Designing an antibody against a Sel1 repeat protein

The target is a Sel1 repeat-containing protein from Flavobacteriales, possibly a single domain of it: MINKNYWLLFLVLFCSCKNNKKNIKTNNDTVKAQSQSNILDSAKTITNSPSTSDYKLLSKKALNGNEDAYDELFYIFMDSNKMERTDSLMIYAKVMAEKFNYKKAYLDYFKALCEKYDIEANYPYYNIVDISKMPEDSKKAATKWLNKMLEKKIITKEQFDSIKK

The starting antibody Fv, with heavy (H:) and light (L:) chains each numbered sequentially, is: VH: QVQLKQSGPGLVQPSQSLSITCTVSGFSLTEYGVHWVRQSPGKGLEWLGVISSDGSTKYNTPFTSRLSINKDNSKSQVFFKMNSLQSNDTAIYYCARSLASGISYLDYWGQGTLVTVSA VL: DILLTQSPVILSVSPGERVSFSCRASQSAKNKLHWYQQRTNGSPRLLIKYTKKLEDGIPSRFSGSGSGTDFTLSINSVESEDIADYYCQQGSGSSLTFGAGTKLELK

Predicted complex (target, then binder):
């Protein structure tokens, strides 16, 4: 699945048949006077961001169960926008949790799901979590996930019961 | 079994160049990055630069004008070259492995190469 | 970019004691703070990654904690093989930086 942090790359692919100003301007959509210095500064400051090839390699390794690659992606997503911290992370966390039994990924998935719906979740304080505010379909999915976490002893019965549903 | 083996110790005269080969085994240079770090009494552990899995390089700012890192993926070798050595470049030089995620932690280290720059 | 300050310079403890190593960052390293052990004449050895994740093969007596700017490495019962220098390293800034190290010695 295409990562939303690469939205500009995805848009370039969709617009490639136009052979338009996006191909010519590469870095800058619509910002008129914010100018060459911002573009140059942006190019200089991307020293700690993963390259596209590094990102692809981490993604492949995480989807095949590599916990260290997943953890690196986790920290990359946490430094990004809400879509990355929630929807993007949840894709990898679900695989790592369900296919590879990575305990951390179960917790990461639930915390990301809470953030998606603006619900505070700050481990280990389970009693502050209130999923009753989720839409019904999402609340059912969250409850199912919590039951998996209880079954796998990732959370205790006390912790599970303290979450307002 | 992951290993990084470095070419042996060197005595270098002032203003000359240093070359170290890091030969790796148990992993592919196309899937991991290799960093260079030196250790000296005056400055401790000092990061010098990295060659990423895709062959791109990044150097620590003080070294950009005199450091070159290259590799040969088919020979599993990484080549470190630093020019214009002075006495304060006396250190143990290490190669070390990272995941291909830019700058991160270093999970396996070479044995180190002691480099002495004569006075 | 990110300066790491380790304290103390030397820790002297008896076998079996709990010991803690401090690493303070000049600005947030978030969770990208890692710990290494270096025995005399040895290369650095990764102990802990991402603040608290123990590297495979490292004894469980080692642990890490902290976040942001304040980080701690702990050994809950020091053994003689733990005599070494210990370094923190950050991977959050534009370059890797290391602390100056803390020497662990036994009384």
């Amino acid at each position: 699945m295409i990562n939303k942090n690469y939205w500009l790359l995805f848009l370039v692919l969709f617009c490639s048949c136009k052979n338009n100003k996006k191909n010519i301007k590469t870095n800058n959509d619509t910002v008129k006077a914010q100018s060459q210095s911002n573009i140059l500064d942006s190019a200089k400051t991307i020293t700690n961001s993963p390259s596209t090839s590094d990102y692809k390699l981490l993604s492949k390794k995480a989807l095949n169960g590599n916990e260290d690659a997943y953890d690196e992606l986790f920290y990359i997503f946490m430094d990004s926008n809400k879509m990355e911290r929630t929807d993007s992370l949840m894709i990898y966390a679900k695989v790592m949790a369900e296919k590879f039994n990575y305990k951390k990924a179960y917790l990461d998935y639930f915390k990301a799901l809470c953030e998606k719906y603006d619900i505070e979740a700050n481990y280990p304080y389970y009693n502050i979590v209130d999923i009753s505010k989720m839409p019904e379909d999402s609340k059912k999915a969250a409850t199912k996930w919590l039951n998996k976490m209880l079954e796998k002893k990732i959370i205790t019965k006390e912790q599970f019961d303290s979450i307002k549903k | 079994q992951v290993q990084l083996k470095q070419s042996g110790p060197g005595l270098v005269q002032p203003s000359q160049s240093l070359s170290i080969t890091c030969t790796v085994s148990g992993f592919s240079l196309t899937e991991y990055g290799v960093h260079w770090v030196r250790q000296s009494p005056g400055k401790g552990l000092e990061w010098l630069g990295v060659i990423s899995s895709d062959g791109s390089t990044k150097y620590n700012t003080p070294f950009t004008s005199r450091l070159s890192i290259n590799k040969d993926n088919s020979k599993s070798q990484v080549f470190f070259k630093m020019n214009s050595l002075q006495s304060n470049d006396t250190a143990i030089y290490y190669c070390a492995r990272s995941l291909a995620s830019g700058i991160s932690y270093l999970d396996y280290w070479g044995q180190g190469t002691l480099v002495t720059v004569s006075a | 970019d990110i300066l790491l300050t380790q304290s103390p310079v030397i820790l002297s403890v008896s076998p079996g004691e709990r010991v803690s190593f401090s690493c303070r960052a000049s600005q947030s390293a978030k969770n990208k703070l890692h710990w290494y052990q270096q025995r005399t004449n040895g290369s650095p050895r990764l102990l802990i990654k991402y603040t608290k994740k123990l590297e495979d093969g490292i004894p469980s007596r080692f642990s890490g904690s902290g976040s942001g700017t304040d980080f701690t490495l702990s050994i809950n019962s020091v053994e003689s093989e733990d005599i070494a220098d210990y370094y923190c390293q950050q991977g959050s800034g534009s370059s890797l930086t290391f602390g100056a190290g803390t020497k662990l010695e036994l009384k």

All structures and outcomes here come from prediction and may not match real binding.

What happens with H:S101->A and L:K32->Y? The serine grazes the target's D54 (target residues carry no prefix), and the lysine rests against Y75. The pair is predicted to be tolerated, with no clear gain. H:A101 hydrogen-bonds to D54 through its backbone, and L:Y32 to D79 and the backbone of Y75. These contacts do not explain the tie, and the starting design remains the parent for further changes.

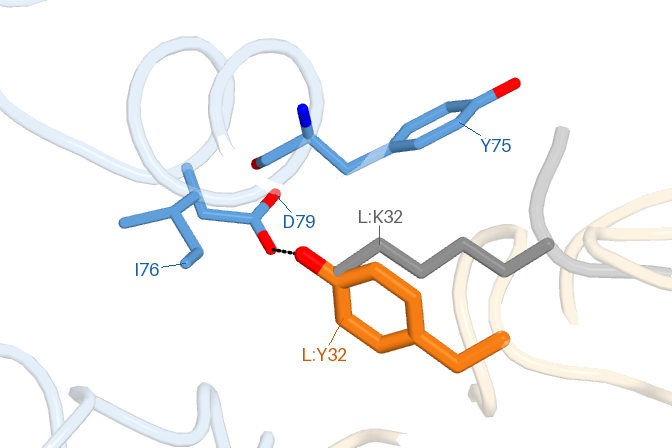
L:K32->Y near Y75, I76 and D79, with the old side chain gray, the new one orange and the target's residues blue. Only one of the repeated predictions is pictured each time, with dashes for its possible hydrogen bonds; only those that persist from model to model count as bonds in the text.

How do H:D54->I, H:I103->N and L:K30->V fare? H:D54 hydrogen-bonds to S53, H:I103 brushes N48, and L:K30 forms a salt bridge with D79. The variant is predicted to bind far worse and cannot be placed reliably. Replacing two polar partners with hydrocarbon is a plausible cause.

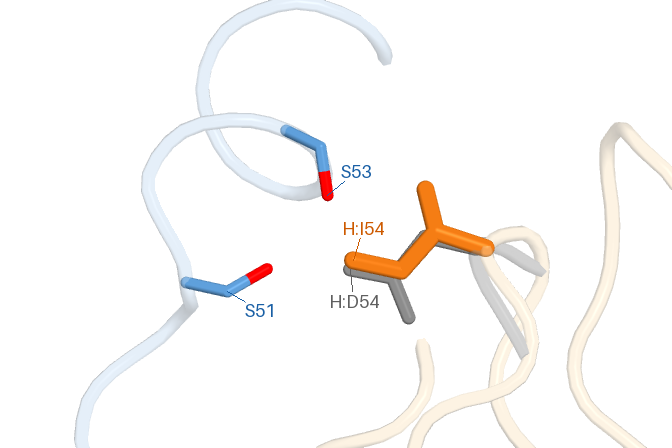
H:D54->I near S51 and S53, overlaid on the parent's pose.

What about H:I103->V and L:S94->R, where both old residues skim N48 and the serine also skims T47? The prediction is about level, so the parent stays. H:V103 settles against L58 and E72, while L:R94 only grazes T47. Both positions seem to allow some variation.

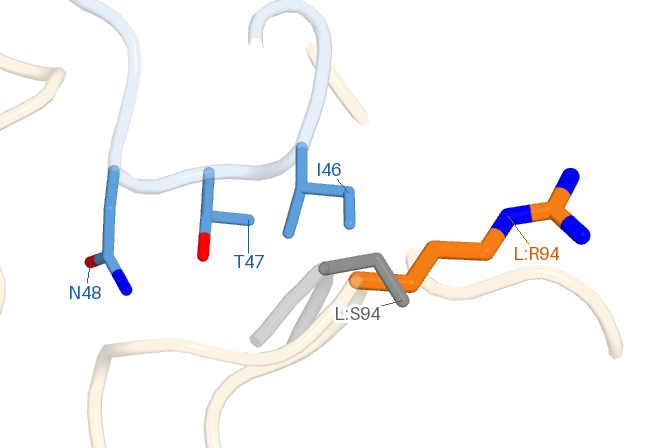
L:S94->R near I46, T47 and N48.

What follows from H:A100->V, L:K32->Y and L:K53->M? The alanine contacts D54 and L:K32 contacts Y75, while L:K53 makes salt bridges with E67, D68 and D71 and a hydrogen bond with Y102. The variant comes out ahead in the prediction and becomes the parent. In a different pose, H:V100 reaches L58 as well as D54, L:Y32 hydrogen-bonds to D79 and the Y75 backbone, and L:M53 lies against D71 and Y75. Added nonpolar contact may outweigh the lost salt bridges, though no single change can be credited.

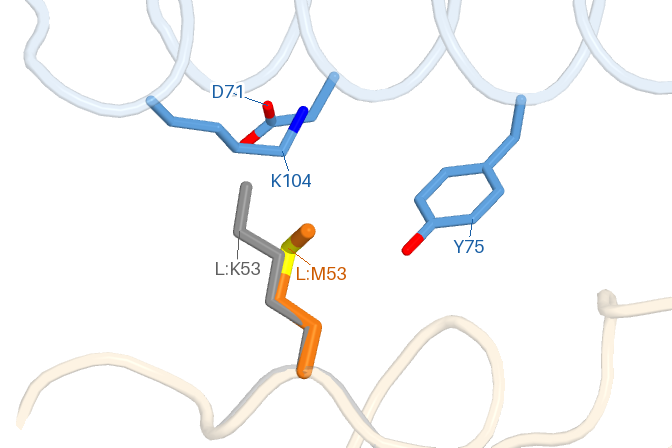
L:K53->M near D71, Y75 and K104, with the old binder overlaid on the new pose.

What do H:E31->I and H:I103->S do? In this parent, the glutamate forms a salt bridge with K61 and the isoleucine leans on I76. They are predicted to destabilize the complex severely, leaving no dependable pose. Losing either the charge pair or the hydrophobic contact could be responsible.

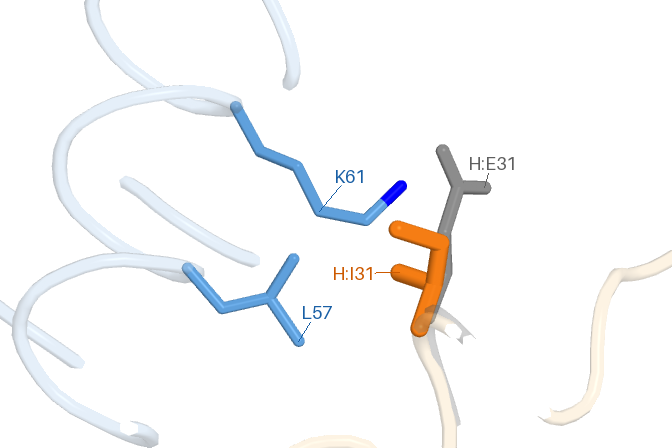
H:E31->I near L57 and K61, overlaid on the parent's pose.

And H:E31->W, H:Y32->W and H:S56->T? H:E31 pairs with K61, H:Y32 brushes K61 and N66, and H:S56 has no lasting contact. This set is expected to hurt badly, and no convincing complex emerges. Two adjacent tryptophans may crowd the site while removing the partner of K61.

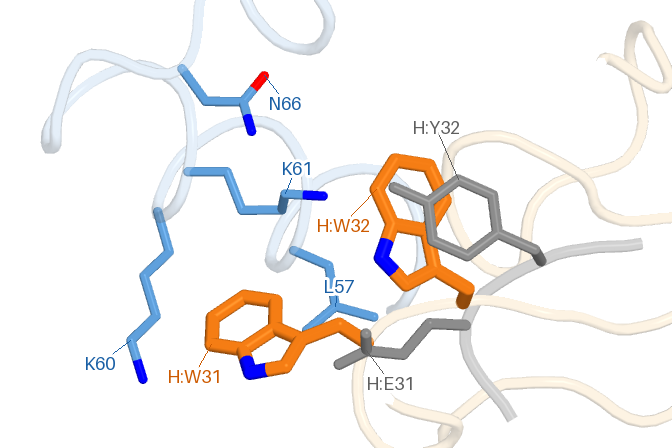
H:E31->W and H:Y32->W near L57, K60, K61 and N66.

How does H:I103->S do alongside L:Y32->F? The isoleucine touches I76, and the tyrosine hydrogen-bonds to D79 and the Y75 backbone. The combination is predicted to be advantageous and is carried forward. H:S103 just reaches E72, and L:F32 nestles among N48, Y75 and I76. H:E31 loses its salt bridge, but H:V100 gains L57, and the backbones of H:S101 and H:G102 bond to D54. The heavy-chain loop may now sit better, and the serine's earlier failure probably owed more to its companion, H:E31->I.

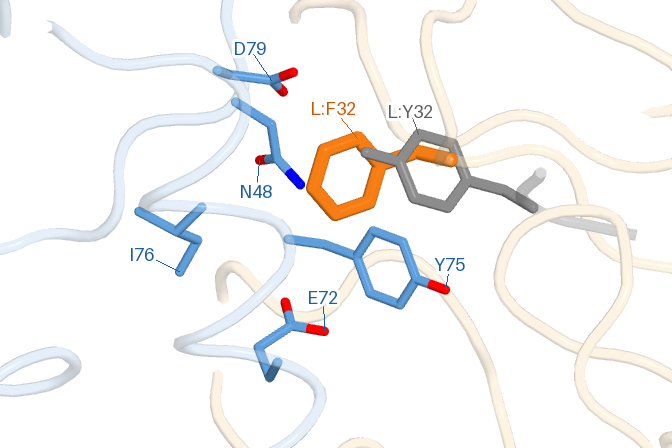
L:Y32->F near N48, E72, Y75, I76 and D79.

What comes of L:M53->K with L:G91->L? The methionine lies against D71 and K104, and the glycine grazes N48. The variant falls behind in the prediction. L:K53 gains a salt bridge with D71 and a hydrogen bond with Y102, L:L91 adds little, and L:Y50 loses its bond to the E72 backbone. A lysine may be poorly suited to a spot so near the positive K104.

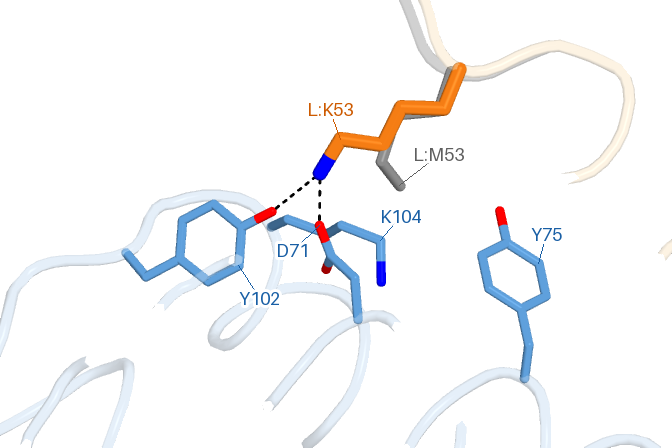
L:M53->K near D71, Y75, Y102 and K104.

What if L:M53->K comes with H:Y32->H and H:D54->L instead? The methionine contacts D71 and K104, H:Y32 skims K61 and N66, and H:D54 bonds to S53. This variant is also predicted to bind worse. The lysine again engages D71 and Y102, H:H32 only brushes K61, and H:L54 cannot keep the hydrogen bond. The repeat suggests that methionine suits L:53 better, although the lysine is never tested alone.

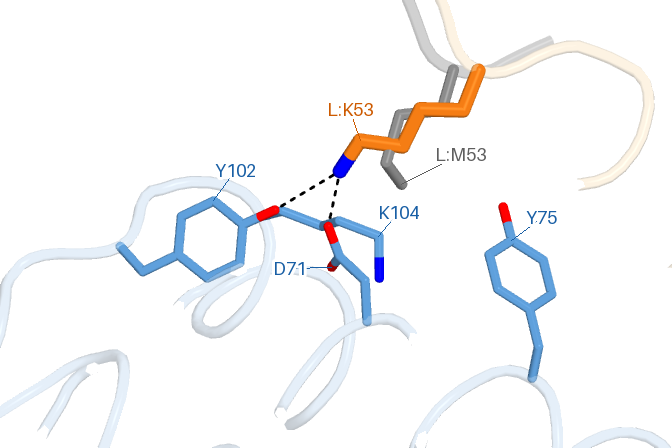
L:M53->K in this variant, near D71, Y75, Y102 and K104.

Where do H:D54->S, H:S101->V and H:G102->A lead? H:D54 bonds to S53, while H:S101 and H:G102 both bond to the target's D54. The trio is predicted to be very damaging. H:S54 makes no lasting contact, H:V101 merely grazes D54, and H:A102 moves against N48. All three positions lose their hydrogen bonds, which likely explains the drop.

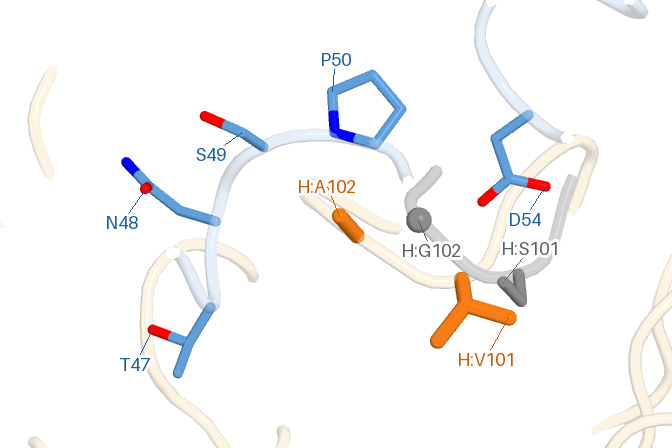
H:G102->A and H:S101->V near T47, N48, S49, P50 and D54.

What is the effect of H:S104->N, L:Y50->K and L:S92->L? H:S104 skims E72, L:S92 skims I46 and N48, and L:Y50 covers D71, E72 and Y75 while hydrogen-bonding to E72. The prediction puts the variant far behind. L:K50 forms a salt bridge with E72, the L:L92 backbone bonds to T47, and H:N104 brushes I46 and T47. One charge pair seems a poor substitute for a broad ring, and H:S101 also loses its bonds to D54.

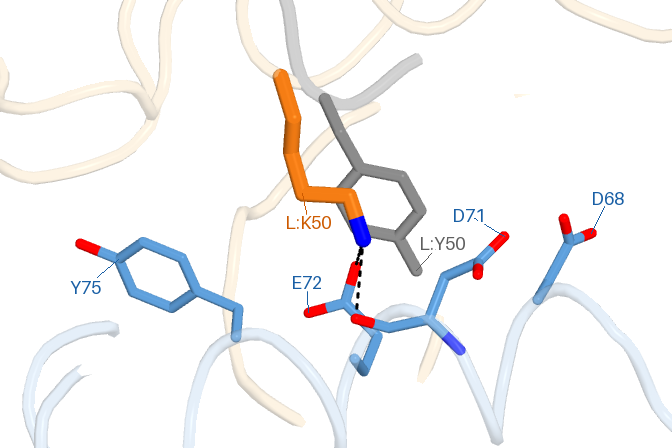
L:Y50->K near D68, D71, E72 and Y75.

What about H:E31->I with H:S103->G, now that the glutamate only brushes L57 and K61, and the serine E72? The pair is expected to hurt greatly, with no trustworthy pose. Such faint contacts do not explain it, though every variant that replaces H:E31 has ended this way.

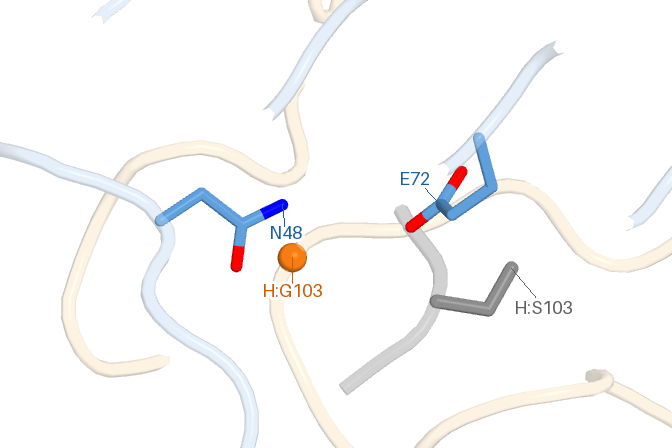
H:S103->G near N48 and E72, overlaid on the parent's pose.

How do H:S103->P and L:G93->Q compare with the parent, whose serine grazes E72 and whose glycine has no regular partner? They are predicted to destabilize the complex. H:P103 meets N48 and L:Q93 skims T47, but H:V100 loses L57 and L:Y50 its bond to the E72 backbone. Adding proline and removing glycine may restrict the shapes these loops need.

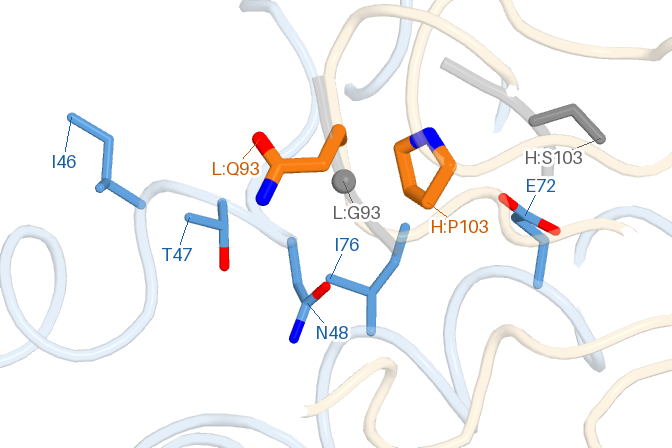
L:G93->Q and H:S103->P near I46, T47, N48, E72 and I76.

What results from L:Y50->V and L:G93->A? The tyrosine spans D71, E72 and Y75 and bonds to E72, while the glycine stays clear of the target. Predicted binding is far worse, and the antibody finds no reliable position. Valine is probably too small to replace the ring, though the glycine may matter too.

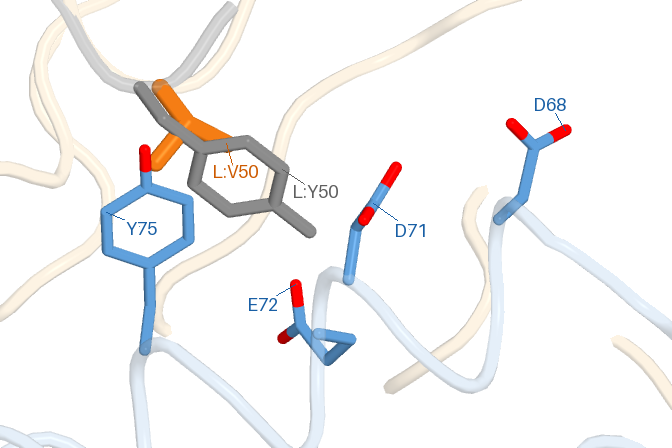
L:Y50->V near D68, D71, E72 and Y75, overlaid on the parent's pose.

What do L:F32->Y, L:E55->M and L:S92->R bring? L:F32 sits among N48, Y75 and I76, L:E55 has no lasting contact, and L:S92 skims I46 and N48. Together they are predicted to stabilize the complex, making this the new parent. L:Y32 keeps N48 and Y75 and restores the bonds to D79 and the Y75 backbone. L:R92 rests on I46, and L:M55 stays off the target. L:Y50 loses its hydrogen bonds, but H:S103 bonds to E72 and L:K30 pairs with D79. The gain is probably shared, and removing a negative charge may also suit this acidic surface.

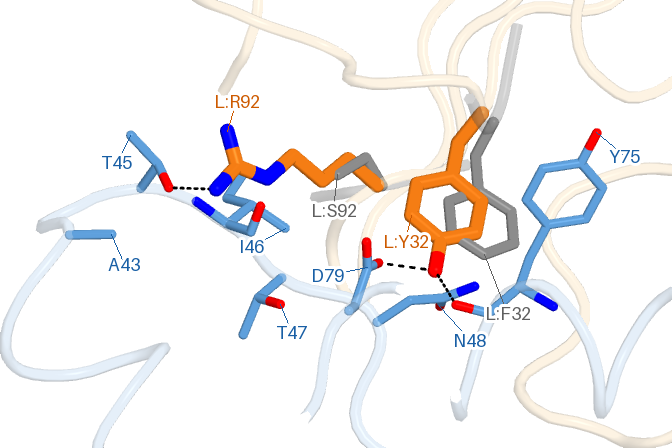
L:F32->Y and L:S92->R near I46, T47, N48, Y75 and D79.

How does the complex respond to H:V100->K and H:G102->K? The valine contacts D54, L57 and L58, and the glycine backbone bonds to D54. The variant is predicted to bind much worse. H:K100 forms a salt bridge with E72 but leaves both leucines, and H:K102 loses the backbone bond. Long charged side chains apparently fit this loop poorly, even beside acidic residues.

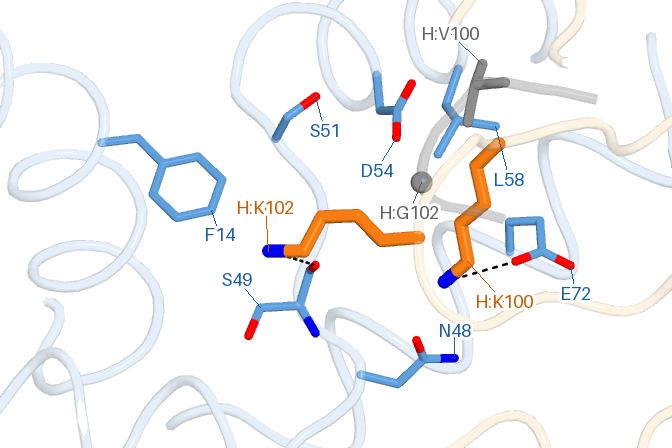
H:V100->K and H:G102->K near N48, S49, S51, D54, L58 and E72.

What about H:L99->Q, H:S103->H and L:Q27->K? H:L99 contacts L58, D68 and A69 and bonds to K61 through its backbone, H:S103 bonds to E72, and L:Q27 makes no regular contact. The set is predicted to be highly damaging. H:Q99 bonds to K61 but leaves L58 and A69, H:H103 turns toward N48 and I76, and L:K27 remains uninvolved. H:V100 loses L57 and H:S101 its bonds to D54, suggesting that the loop has been unseated.

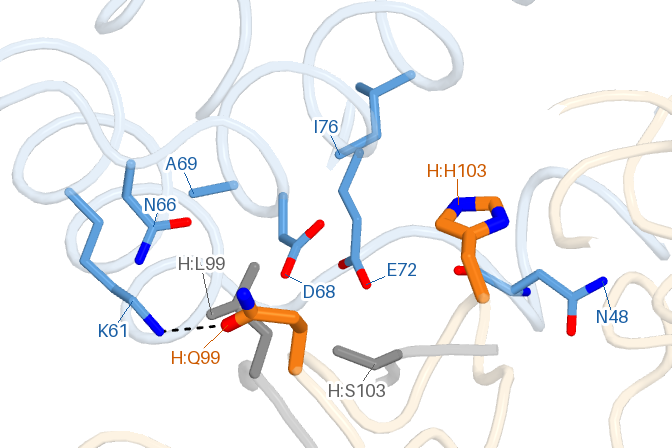
H:L99->Q and H:S103->H near N48, K61, D68, A69, E72 and I76.

The best design, predicted to bind far better than the start, carries H:A100->V, H:I103->S, L:K32->Y, L:K53->M, L:E55->M and L:S92->R: VH: QVQLKQSGPGLVQPSQSLSITCTVSGFSLTEYGVHWVRQSPGKGLEWLGVISSDGSTKYNTPFTSRLSINKDNSKSQVFFKMNSLQSNDTAIYYCARSLVSGSSYLDYWGQGTLVTVSA VL: DILLTQSPVILSVSPGERVSFSCRASQSAKNYLHWYQQRTNGSPRLLIKYTKMLMDGIPSRFSGSGSGTDFTLSINSVESEDIADYYCQQGRGSSLTFGAGTKLELK

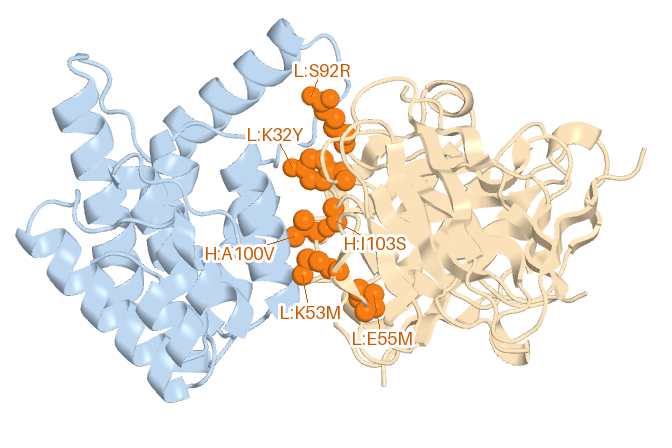
The final complex, with the target pale blue, the binder pale orange and the side chains that differ from the start as orange spheres.

The predictions favor a heavy-chain loop with hydrophobic H:L99 and H:V100 against L57, L58 and A69, followed by small residues, H:S101, H:G102 and H:S103, that hydrogen-bond to D54 and E72. They also favor keeping H:E31 by K61 and H:D54 by S53. On the light chain, they favor aromatic rings at L:32 and L:50 around Y75, methionine at L:53 against D71 and K104, and L:K30 opposite D79, with L:R92 reaching I46.

Most changes come in groups, so these preferences are inferences. They argue against enlarging H:101 to H:103, removing the ring at L:50, or trading nonpolar contact for a salt bridge: although this surface is acidic, every variant that puts lysine at L:50, L:53 or H:100 comes out behind in the prediction.